# Designing a minibinder for a phage tape measure chaperone

The surface this binder covers, on the tape measure chaperone of Ermolyevavirinae, has three parts. One is a helix that displays methionine and leucine beside a pair of lysines. Before it in the chain lies a loop with polar groups and a phenylalanine, and after it comes a loop carrying glutamate, arginine and proline.

The target sequence, which may be one domain of the protein: MLFEALDKYFDKQNGFSKSKYLKMCAQLGETPDPKRIPVDFSDFPSLVKDAIEIYNRLGDRFTSTDLGPLYIGKDLNTLDLFYNVYQINDMEDRKLVMEVIQHVDSKMVKKAVSKWNTEAKKIKAKAKHR

The starting binder, a helical miniprotein of 90 residues: SAEMQYLKNLATDIVYGGYTEPAAREIKEAVAQARPESRRRVMELFRIAISLFEDDLAEAGGDDPELKETIRQLRRLLADLEAIDAALNS

Predicted complex (target, then binder):
């Protein structure tokens, strides 16, 4: 359930907030579909919100390729610093934060690789076309 | 109706999940075979969604290239749907 909500939160590309989805439904005179209601940041528990904030503050890593830089994830080496700054001291809390960050990092790397593969195919197709 | 719900689901998937050529082709084909009421409701859905995105762009001061592209793609798709509807209403 938590990881499903995280996936939903990080999957949205157009930035439709919960309030805008509900506003659209109201303007159309329609009942919102519970499965389509977006997950907003405020919907998460405080510890999970901290994990998301920490994730966004971690440094990005890239590797060089012939087609330009490829995103390979967040630099997790500074995670201990963020635990101290966010006063996350309990080991079970630290474990949860790490699990959230690793899940999101893996998901976002997979998305970046998928996009990169799609762009690589377009470049090859254009090169053949001239 | 089942037809109208199917079309609304296609349209909502595009608005929420983003524009793709396969999705655009699917909804254009579905609209071409749909009743006038269903076509009007789908076009209304896109008009509302575009207006909400335009409000977001205005709040960002017009400085959001991804949102600009989303709006451009949705406006083009809406124009295509309007052309299909006009041709069927002849």
């Amino acid at each position: 359930m938590l990881f499903e909500a995280l996936d939903k939160y990080f999957d949205k590309q157009n930035g439709f907030s919960k309030s805008k989805y509900l506003k659209m439904c109201a303007q159309l005179g329609e009942t919102p579909d519970p499965k389509r209601i977006p997950v907003d940041f405020s919907d998460f528990p405080s510890l999970v919100k901290d994990a998301i904030e920490i994730y966004n503050r971690l440094g990005d890593r890239f590797t060089s390729t012939d087609l330009g830089p490829l995103y390979i994830g967040k630099d997790l080496n500074t995670l201990d610093l963020f635990y101290n700054v966010y006063q996350i001291n309990d080991m079970e809390d630290r474990k949860l934060v790490m699990e959230v960050i690793q899940h999101v990092d893996s998901k976002m790397v997979k998305k970046a690789v998928s996009k990169w593969n799609t762009e690589a195919k377009k470049i090859k197709a254009k090169a053949k076309h001239r | 109706s089942a037809e109208m719900q199917y079309l609304k689901n296609l349209a909502t998937d595009i608005v929420y999940g983003g524009y793709t050529e396969p999705a655009a082709r699917e909804i254009k084909e579905a609209v071409a075979q749909a009743r006038p009421e269903s076509r009007r409701r789908v076009m209304e859905l896109f008009r509302i969604a575009i207006s909400l995105f335009e409000d977001d762009l205005a709040e960002a001061g017009g400085d959001d290239p991804e949102l600009k592209e989303t709006i451009r793609q949705l406006r083009r798709l809406l124009a295509d749907l309007e052309a299909i509807d006009a041709a069927l209403n002849s």

At the outset, the binder's first helix reaches both loops, while its third helix lies along the target helix from Lys20 to Leu28. Every structure and every effect on binding described here is computed, not measured. Each design is compared with the current lead, the best sequence up to that point.

## 1. G18N and L52R

Problem: What happens when the binder's loop residue Gly18 becomes asparagine and Leu52, in helix 3, becomes arginine?

Solution: Computed binding goes down, and the variant cannot be placed reliably on the target. Gly18 only grazes target Asn14, whereas Leu52 rests against target Lys23 and Met24. A positive charge probably suits that spot poorly, although the two substitutions cannot be judged separately.

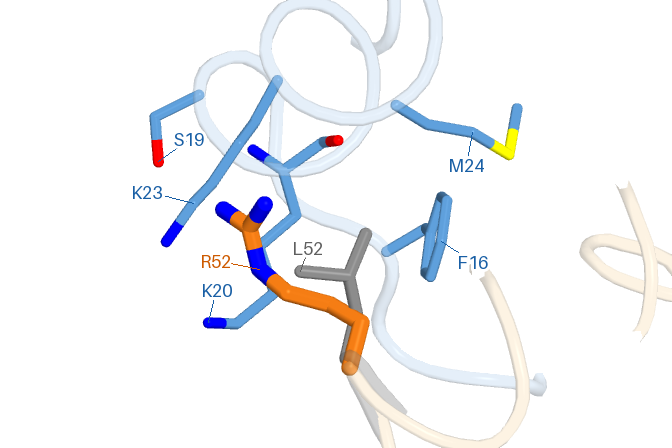
L52R overlaid on the earlier pose near target Lys20, Lys23 and Met24, with the old side chain gray, the new one orange and target residues blue. In every panel, a dashed line is a polar contact in that particular model; the text goes by what most predictions agree on, which may be fewer bonds.

## 2. L45V

Problem: How does the shorter valine do in place of Leu45, in binder helix 3?

Solution: Predicted affinity holds about level, and leucine stays. Both side chains touch target Leu28, so a smaller hydrophobic group appears able to do the same job.

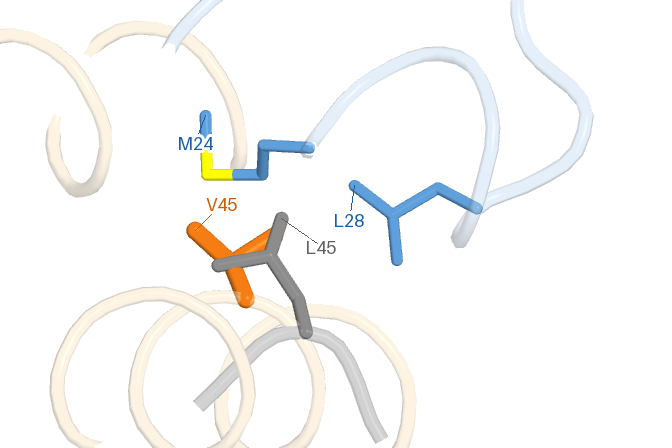
L45V beside target Met24 and Leu28.

## 3. G17N

Problem: What does asparagine do in place of Gly17, at the end of binder helix 1?

Solution: Computed binding is about the same, and the substitution is not kept. Glycine makes only glancing contact with target Gln13 and Asn14. The variant's pose is uncertain, so its contacts cannot explain the result.

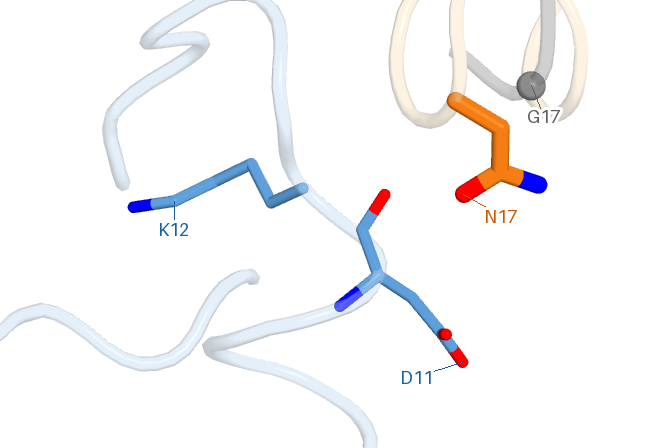
G17N with target Asp11 and Lys12.

## 4. L45Y

Problem: How does the complex respond when binder Leu45 becomes tyrosine?

Solution: L45Y is predicted to stabilize the complex, and this design becomes the current lead. The ring keeps leucine's contact with target Leu28 and also reaches Met24, plausibly covering more of the hydrophobic patch. Elsewhere, the backbones of binder Val15 and Tyr16 gain hydrogen bonds to target Gln13, while Val15 gives up its bond to Asn14.

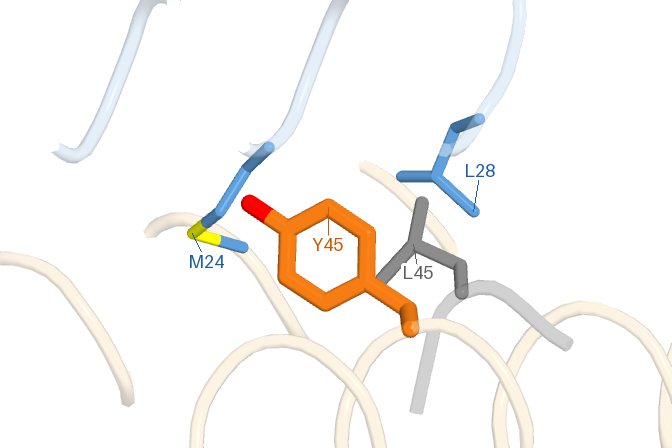
L45Y next to target Met24 and Leu28.

## 5. K8Q and E66K

Problem: What follows from changing binder Lys8, in helix 1, to glutamine and Glu66, in helix 4, to lysine?

Solution: Predicted affinity falls sharply, with no dependable pose. In the current lead, Lys8 forms a salt bridge with target Glu30, and Glu66 hydrogen-bonds to target Asn14. Removing the first charge or reversing the second could be responsible, as could both.

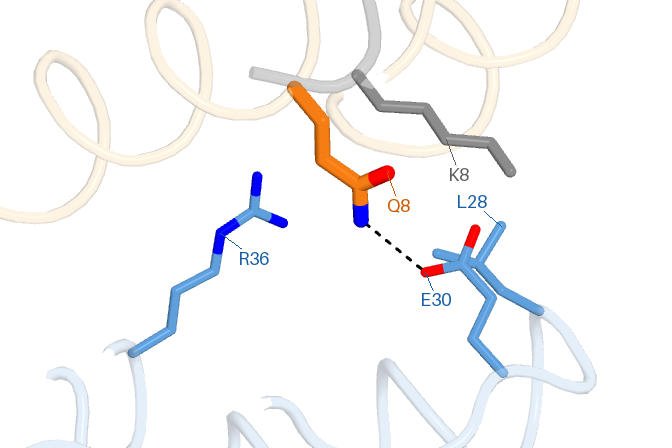
K8Q with target Leu28, Glu30 and Arg36.

## 6. G17K

Problem: What is the effect of lysine in place of binder Gly17?

Solution: Computed binding goes up, and G17K joins L45Y in the current lead. Like glycine, lysine only brushes target Asp11 and Gln13, so direct contacts do not explain the gain. It may reflect longer-range attraction to Asp11, or lysine's greater tendency to form a helix.

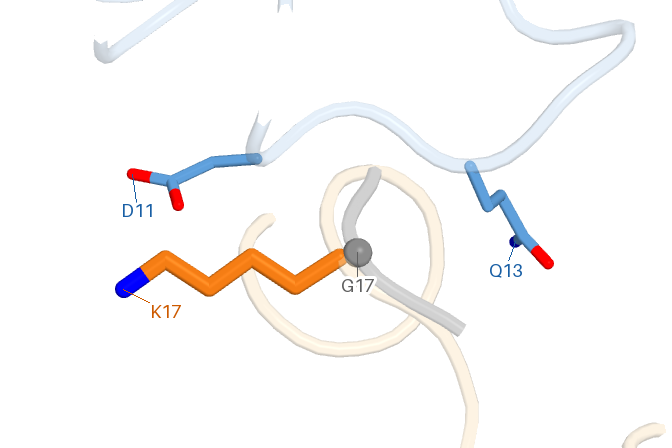
G17K near target Asp11 and Gln13.

## 7. D56Q

Problem: How does glutamine compare with Asp56, in binder helix 3?

Solution: D56Q is predicted to destabilize the complex severely. Aspartate forms a salt bridge with target Lys20, which neutral glutamine cannot do. The longer side chain may also struggle to find a replacement partner, but the pose is too uncertain to tell.

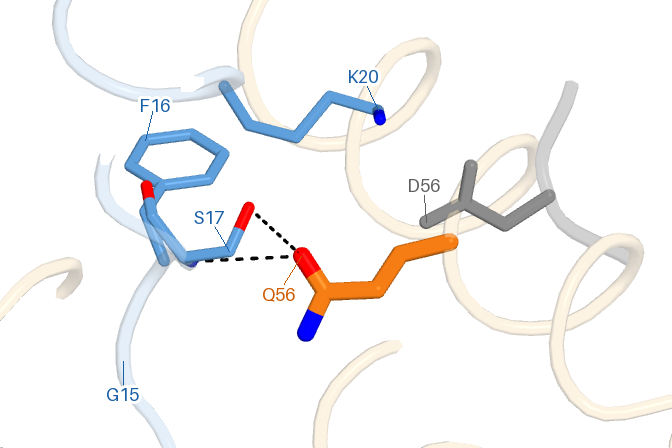
D56Q with target Gly15, Phe16, Ser17 and Lys20.

## 8. D56S

Problem: What does serine do in place of the same binder aspartate?

Solution: Predicted affinity rises, and D56S is carried forward. Serine sits against target Gly15 and hydrogen-bonds to its backbone. Binder Glu59 takes over the salt bridge with target Lys20, and binder Asp64 gains a hydrogen bond to target Asn14, though some packing on target Met24 is lost. Position 56 evidently needs no charge, and a short polar group seems to fit best beside this loop.

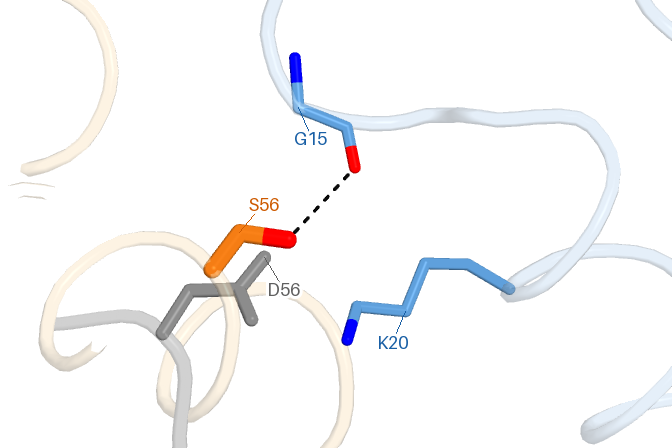
D56S beside target Gly15 and Lys20.

## 9. N9Q and K17L

Problem: What happens when Asn9 becomes glutamine and Lys17 becomes leucine, both in binder helix 1?

Solution: Computed binding goes down. Position 9 remains at the fringe of target Arg36, while leucine makes closer contact with target Asp11 than lysine does. Trading a positive group for a greasy one beside a carboxylate may be the cost, but N9Q could contribute too.

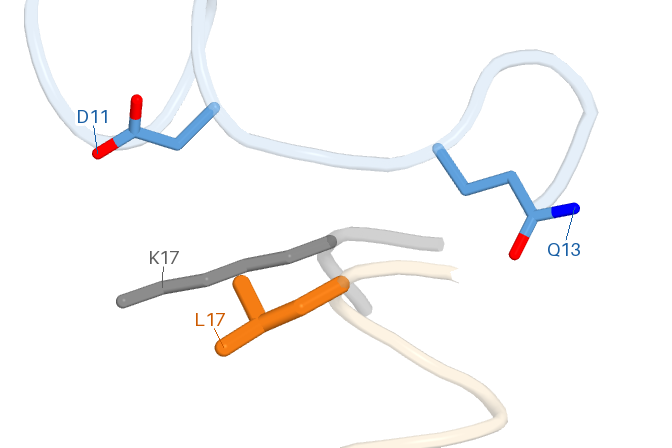
K17L with target Asp11 and Gln13.

## 10. D13Y and F53Y

Problem: How does the binder fare with tyrosines replacing Asp13 in helix 1 and Phe53 in helix 3?

Solution: Predicted affinity falls steeply, and no trustworthy pose emerges. In the current lead, Asp13 pairs with target Arg36, and Phe53 nestles against target Gln13, Gly15 and Phe16. The design removes the charge behind a salt bridge and adds a hydroxyl to a packed ring, and either could hurt.

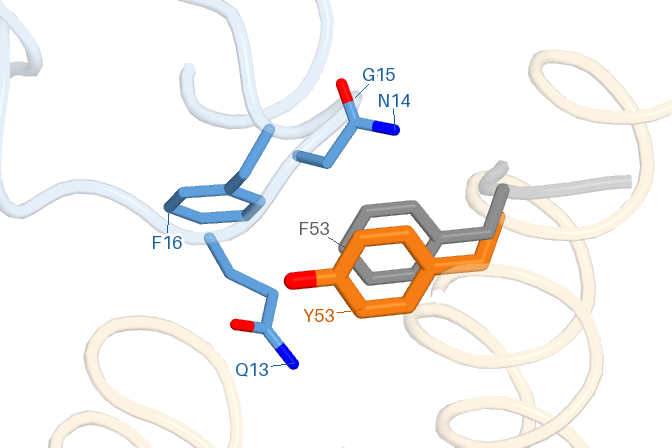
F53Y with target Gln13, Asn14, Gly15 and Phe16.

## 11. I48E

Problem: What does glutamate do in place of Ile48, in binder helix 3?

Solution: The substitution is predicted to destabilize the complex greatly. Isoleucine lies against target Met24, Gln27 and Leu28, and the variant has no reliable placement. A likely reason is that this largely nonpolar patch cannot repay a carboxylate for shedding its water.

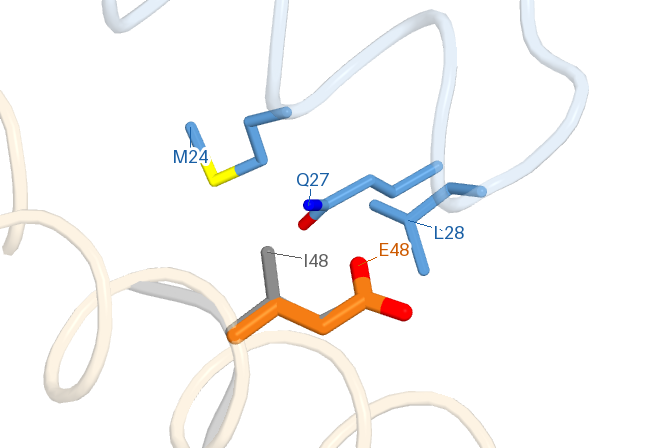
I48E overlaid on the earlier pose, with target Met24, Gln27 and Leu28.

## 12. Y16F and R41K

Problem: What comes of changing binder Tyr16, in helix 1, to phenylalanine and Arg41, in helix 3, to lysine?

Solution: Predicted affinity falls. Phenylalanine still contacts target Phe16 and Pro38, but loses tyrosine's hydrogen bond to the backbone of target Lys8. Arginine bonds to the backbone of target Leu28 and forms a salt bridge with Glu30, whereas lysine scarcely reaches either. Both substitutions look conservative, yet each removes polar contacts, so neither can be blamed alone.

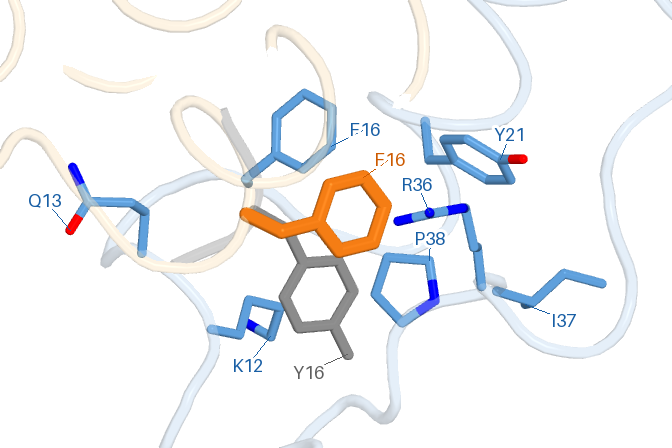
Y16F among target Gln13, Phe16, Tyr21, Arg36 and Pro38.

## 13. I48A

Problem: What happens when binder Ile48 is trimmed to alanine?

Solution: Computed binding hardly moves, and the current lead keeps isoleucine. Alanine still touches target Met24 and Leu28, though no longer Gln27. Set beside I48E, this suggests that nonpolar character matters more here than bulk.

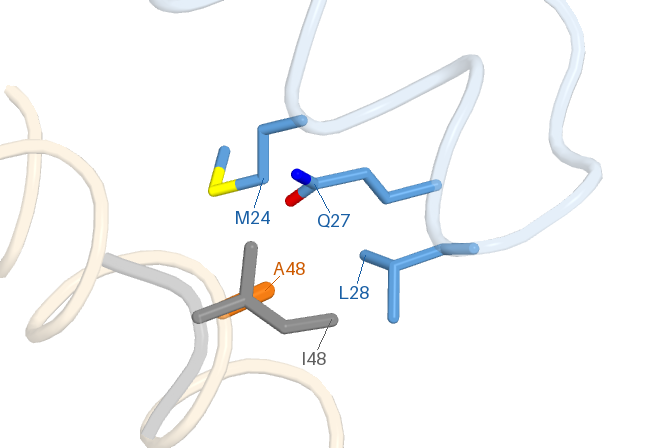
I48A facing target Met24, Gln27 and Leu28.

## 14. K17R

Problem: How does arginine compare with lysine at binder position 17?

Solution: Predicted affinity is essentially unchanged, so lysine stays. Arginine forms a salt bridge with target Asp11, which lysine only skims. An extra contact need not improve a design, perhaps because an exposed ion pair must compete with water.

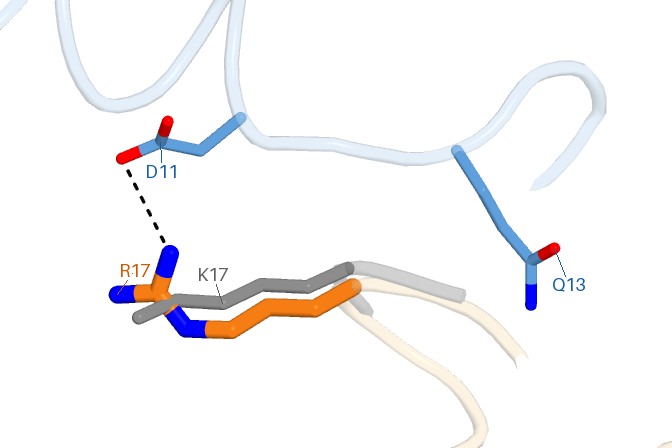
K17R near target Asp11 and Gln13.

## 15. F53Y

Problem: What does tyrosine at binder position 53 do on its own?

Solution: Computed binding goes down sharply, and the pose becomes uncertain. The only addition is a hydroxyl, which may be hard to accommodate where phenylalanine meets target Gln13, Gly15 and Phe16. This substitution could account for design 10 by itself, leaving the effect of D13Y unknown.

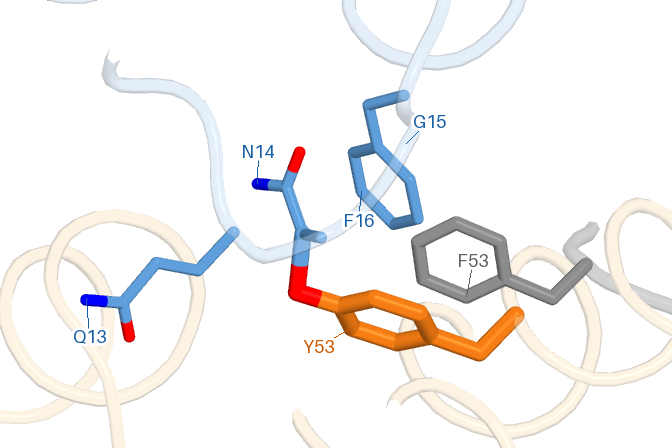
F53Y beside the target stretch from Gln13 to Phe16.

## 16. F53D

Problem: How does aspartate fare in place of binder Phe53?

Solution: F53D is predicted to destabilize the complex, though less than tyrosine does. Aspartate exchanges the ring's packing for a salt bridge with target Lys20. Meanwhile binder Glu59 loses its own bridge to that lysine, and binder Ser56 loses its bond to target Gly15. The new ion pair seems to displace useful contacts.

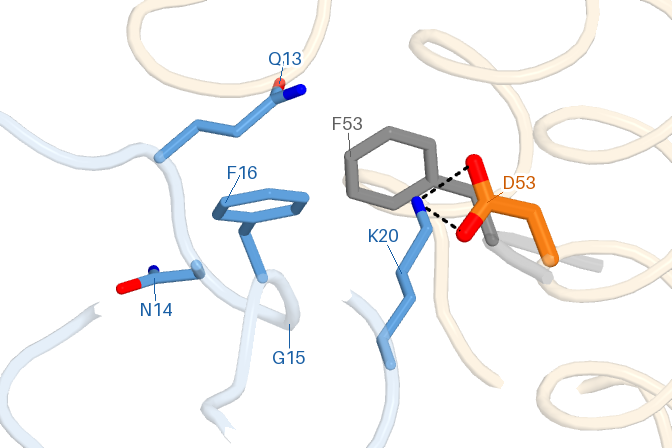
F53D with target Gln13, Gly15, Phe16 and Lys20.

## 17. G18H and F53Y

Problem: What happens when histidine replaces the binder's loop residue Gly18 alongside F53Y?

Solution: Predicted affinity falls a long way. Histidine hydrogen-bonds to target Gln13, which glycine hardly contacts, while binder Val15 loses its backbone bond to that residue. Tyrosine touches the same target residues as phenylalanine. These contacts do not explain so large a drop, but it matches the other designs containing F53Y.

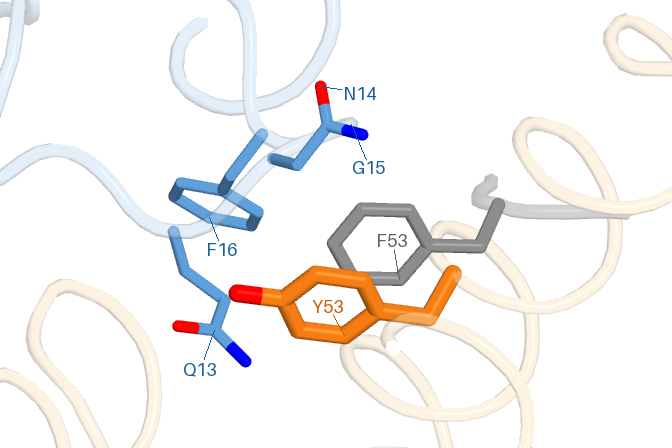
F53Y near target Gln13, Asn14, Gly15 and Phe16.

## 18. I48Q

Problem: What does neutral glutamine do in place of binder Ile48?

Solution: Computed binding goes down heavily, with no convincing pose. Charge alone therefore seems not to explain the glutamate result. A long polar side chain probably suits the patch around target Met24 and Leu28 poorly whether it is charged or not.

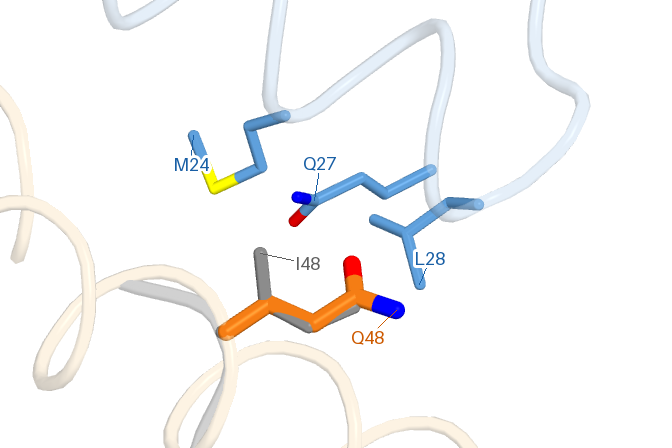
I48Q overlaid on the earlier pose, with target Met24, Gln27 and Leu28.

## 19. Y45L and D64S

Problem: What follows when binder Tyr45 returns to leucine and the loop residue Asp64 becomes serine?

Solution: The pair is predicted to stabilize the complex, and both enter the current lead. Leucine now touches target Met24 as well as Leu28, just as tyrosine does. Serine gives up aspartate's hydrogen bond to target Asn14. The contacts offer no clear reason for the gain, and neither substitution can be credited alone.

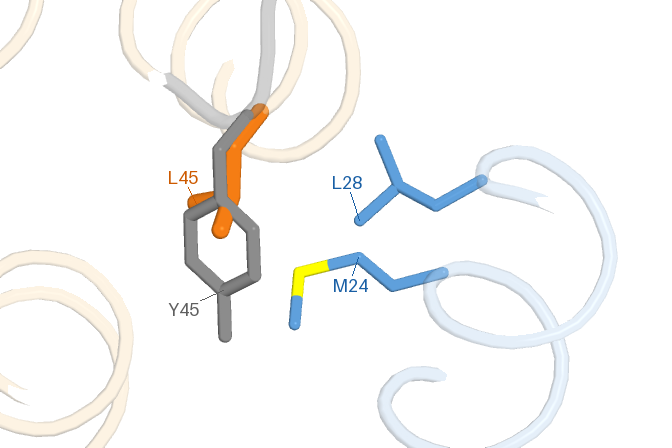
Y45L beside target Met24 and Leu28.

## What this target wants from a binder

Design 19 is the best overall, with predicted affinity far above the start. It carries G17K, D56S and D64S, with position 45 back at leucine.

Its sequence: SAEMQYLKNLATDIVYKGYTEPAAREIKEAVAQARPESRRRVMELFRIAISLFEDSLAEAGGDSPELKETIRQLRRLLADLEAIDAALNS

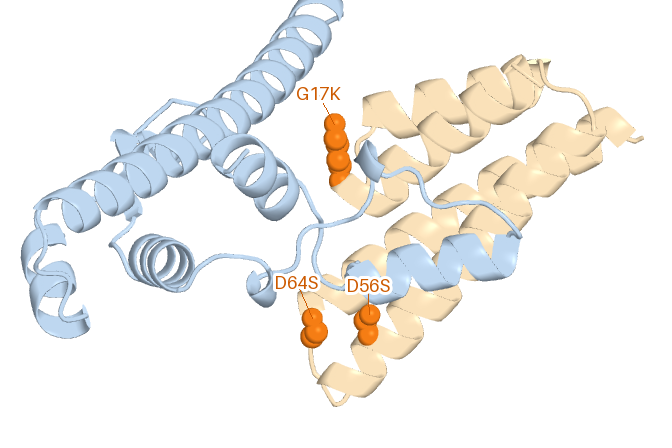
The whole final complex, with the target pale blue, the binder pale orange and side chains that differ from the start as orange spheres.

The predictions favor a nonpolar face against the target helix around Met24 and Leu28, supplied by binder positions 45, 48 and 52. Position 45 accepts leucine, valine or tyrosine, and the preference may depend on the surrounding sequence. Position 48 takes isoleucine or alanine, and position 52 is best left as leucine on the limited evidence available.

At the target loop from Gln13 to Phe16, they favor phenylalanine at binder position 53 and a small serine at 56, with binder Val15 and Tyr16 providing backbone hydrogen bonds. Lysine or arginine suits position 17, near target Asp11.

Complementary charges surround this core in the model: binder Lys8 and Arg41 pair with target Glu30, binder Asp13 with target Arg36, and binder Glu59 with target Lys20. These pairs and the hydroxyl of binder Tyr16 look worth keeping, although none is tested alone. The clearest things to avoid, according to the predictions, are glutamate or glutamine at 48, tyrosine or aspartate at 53, and glutamine at 56.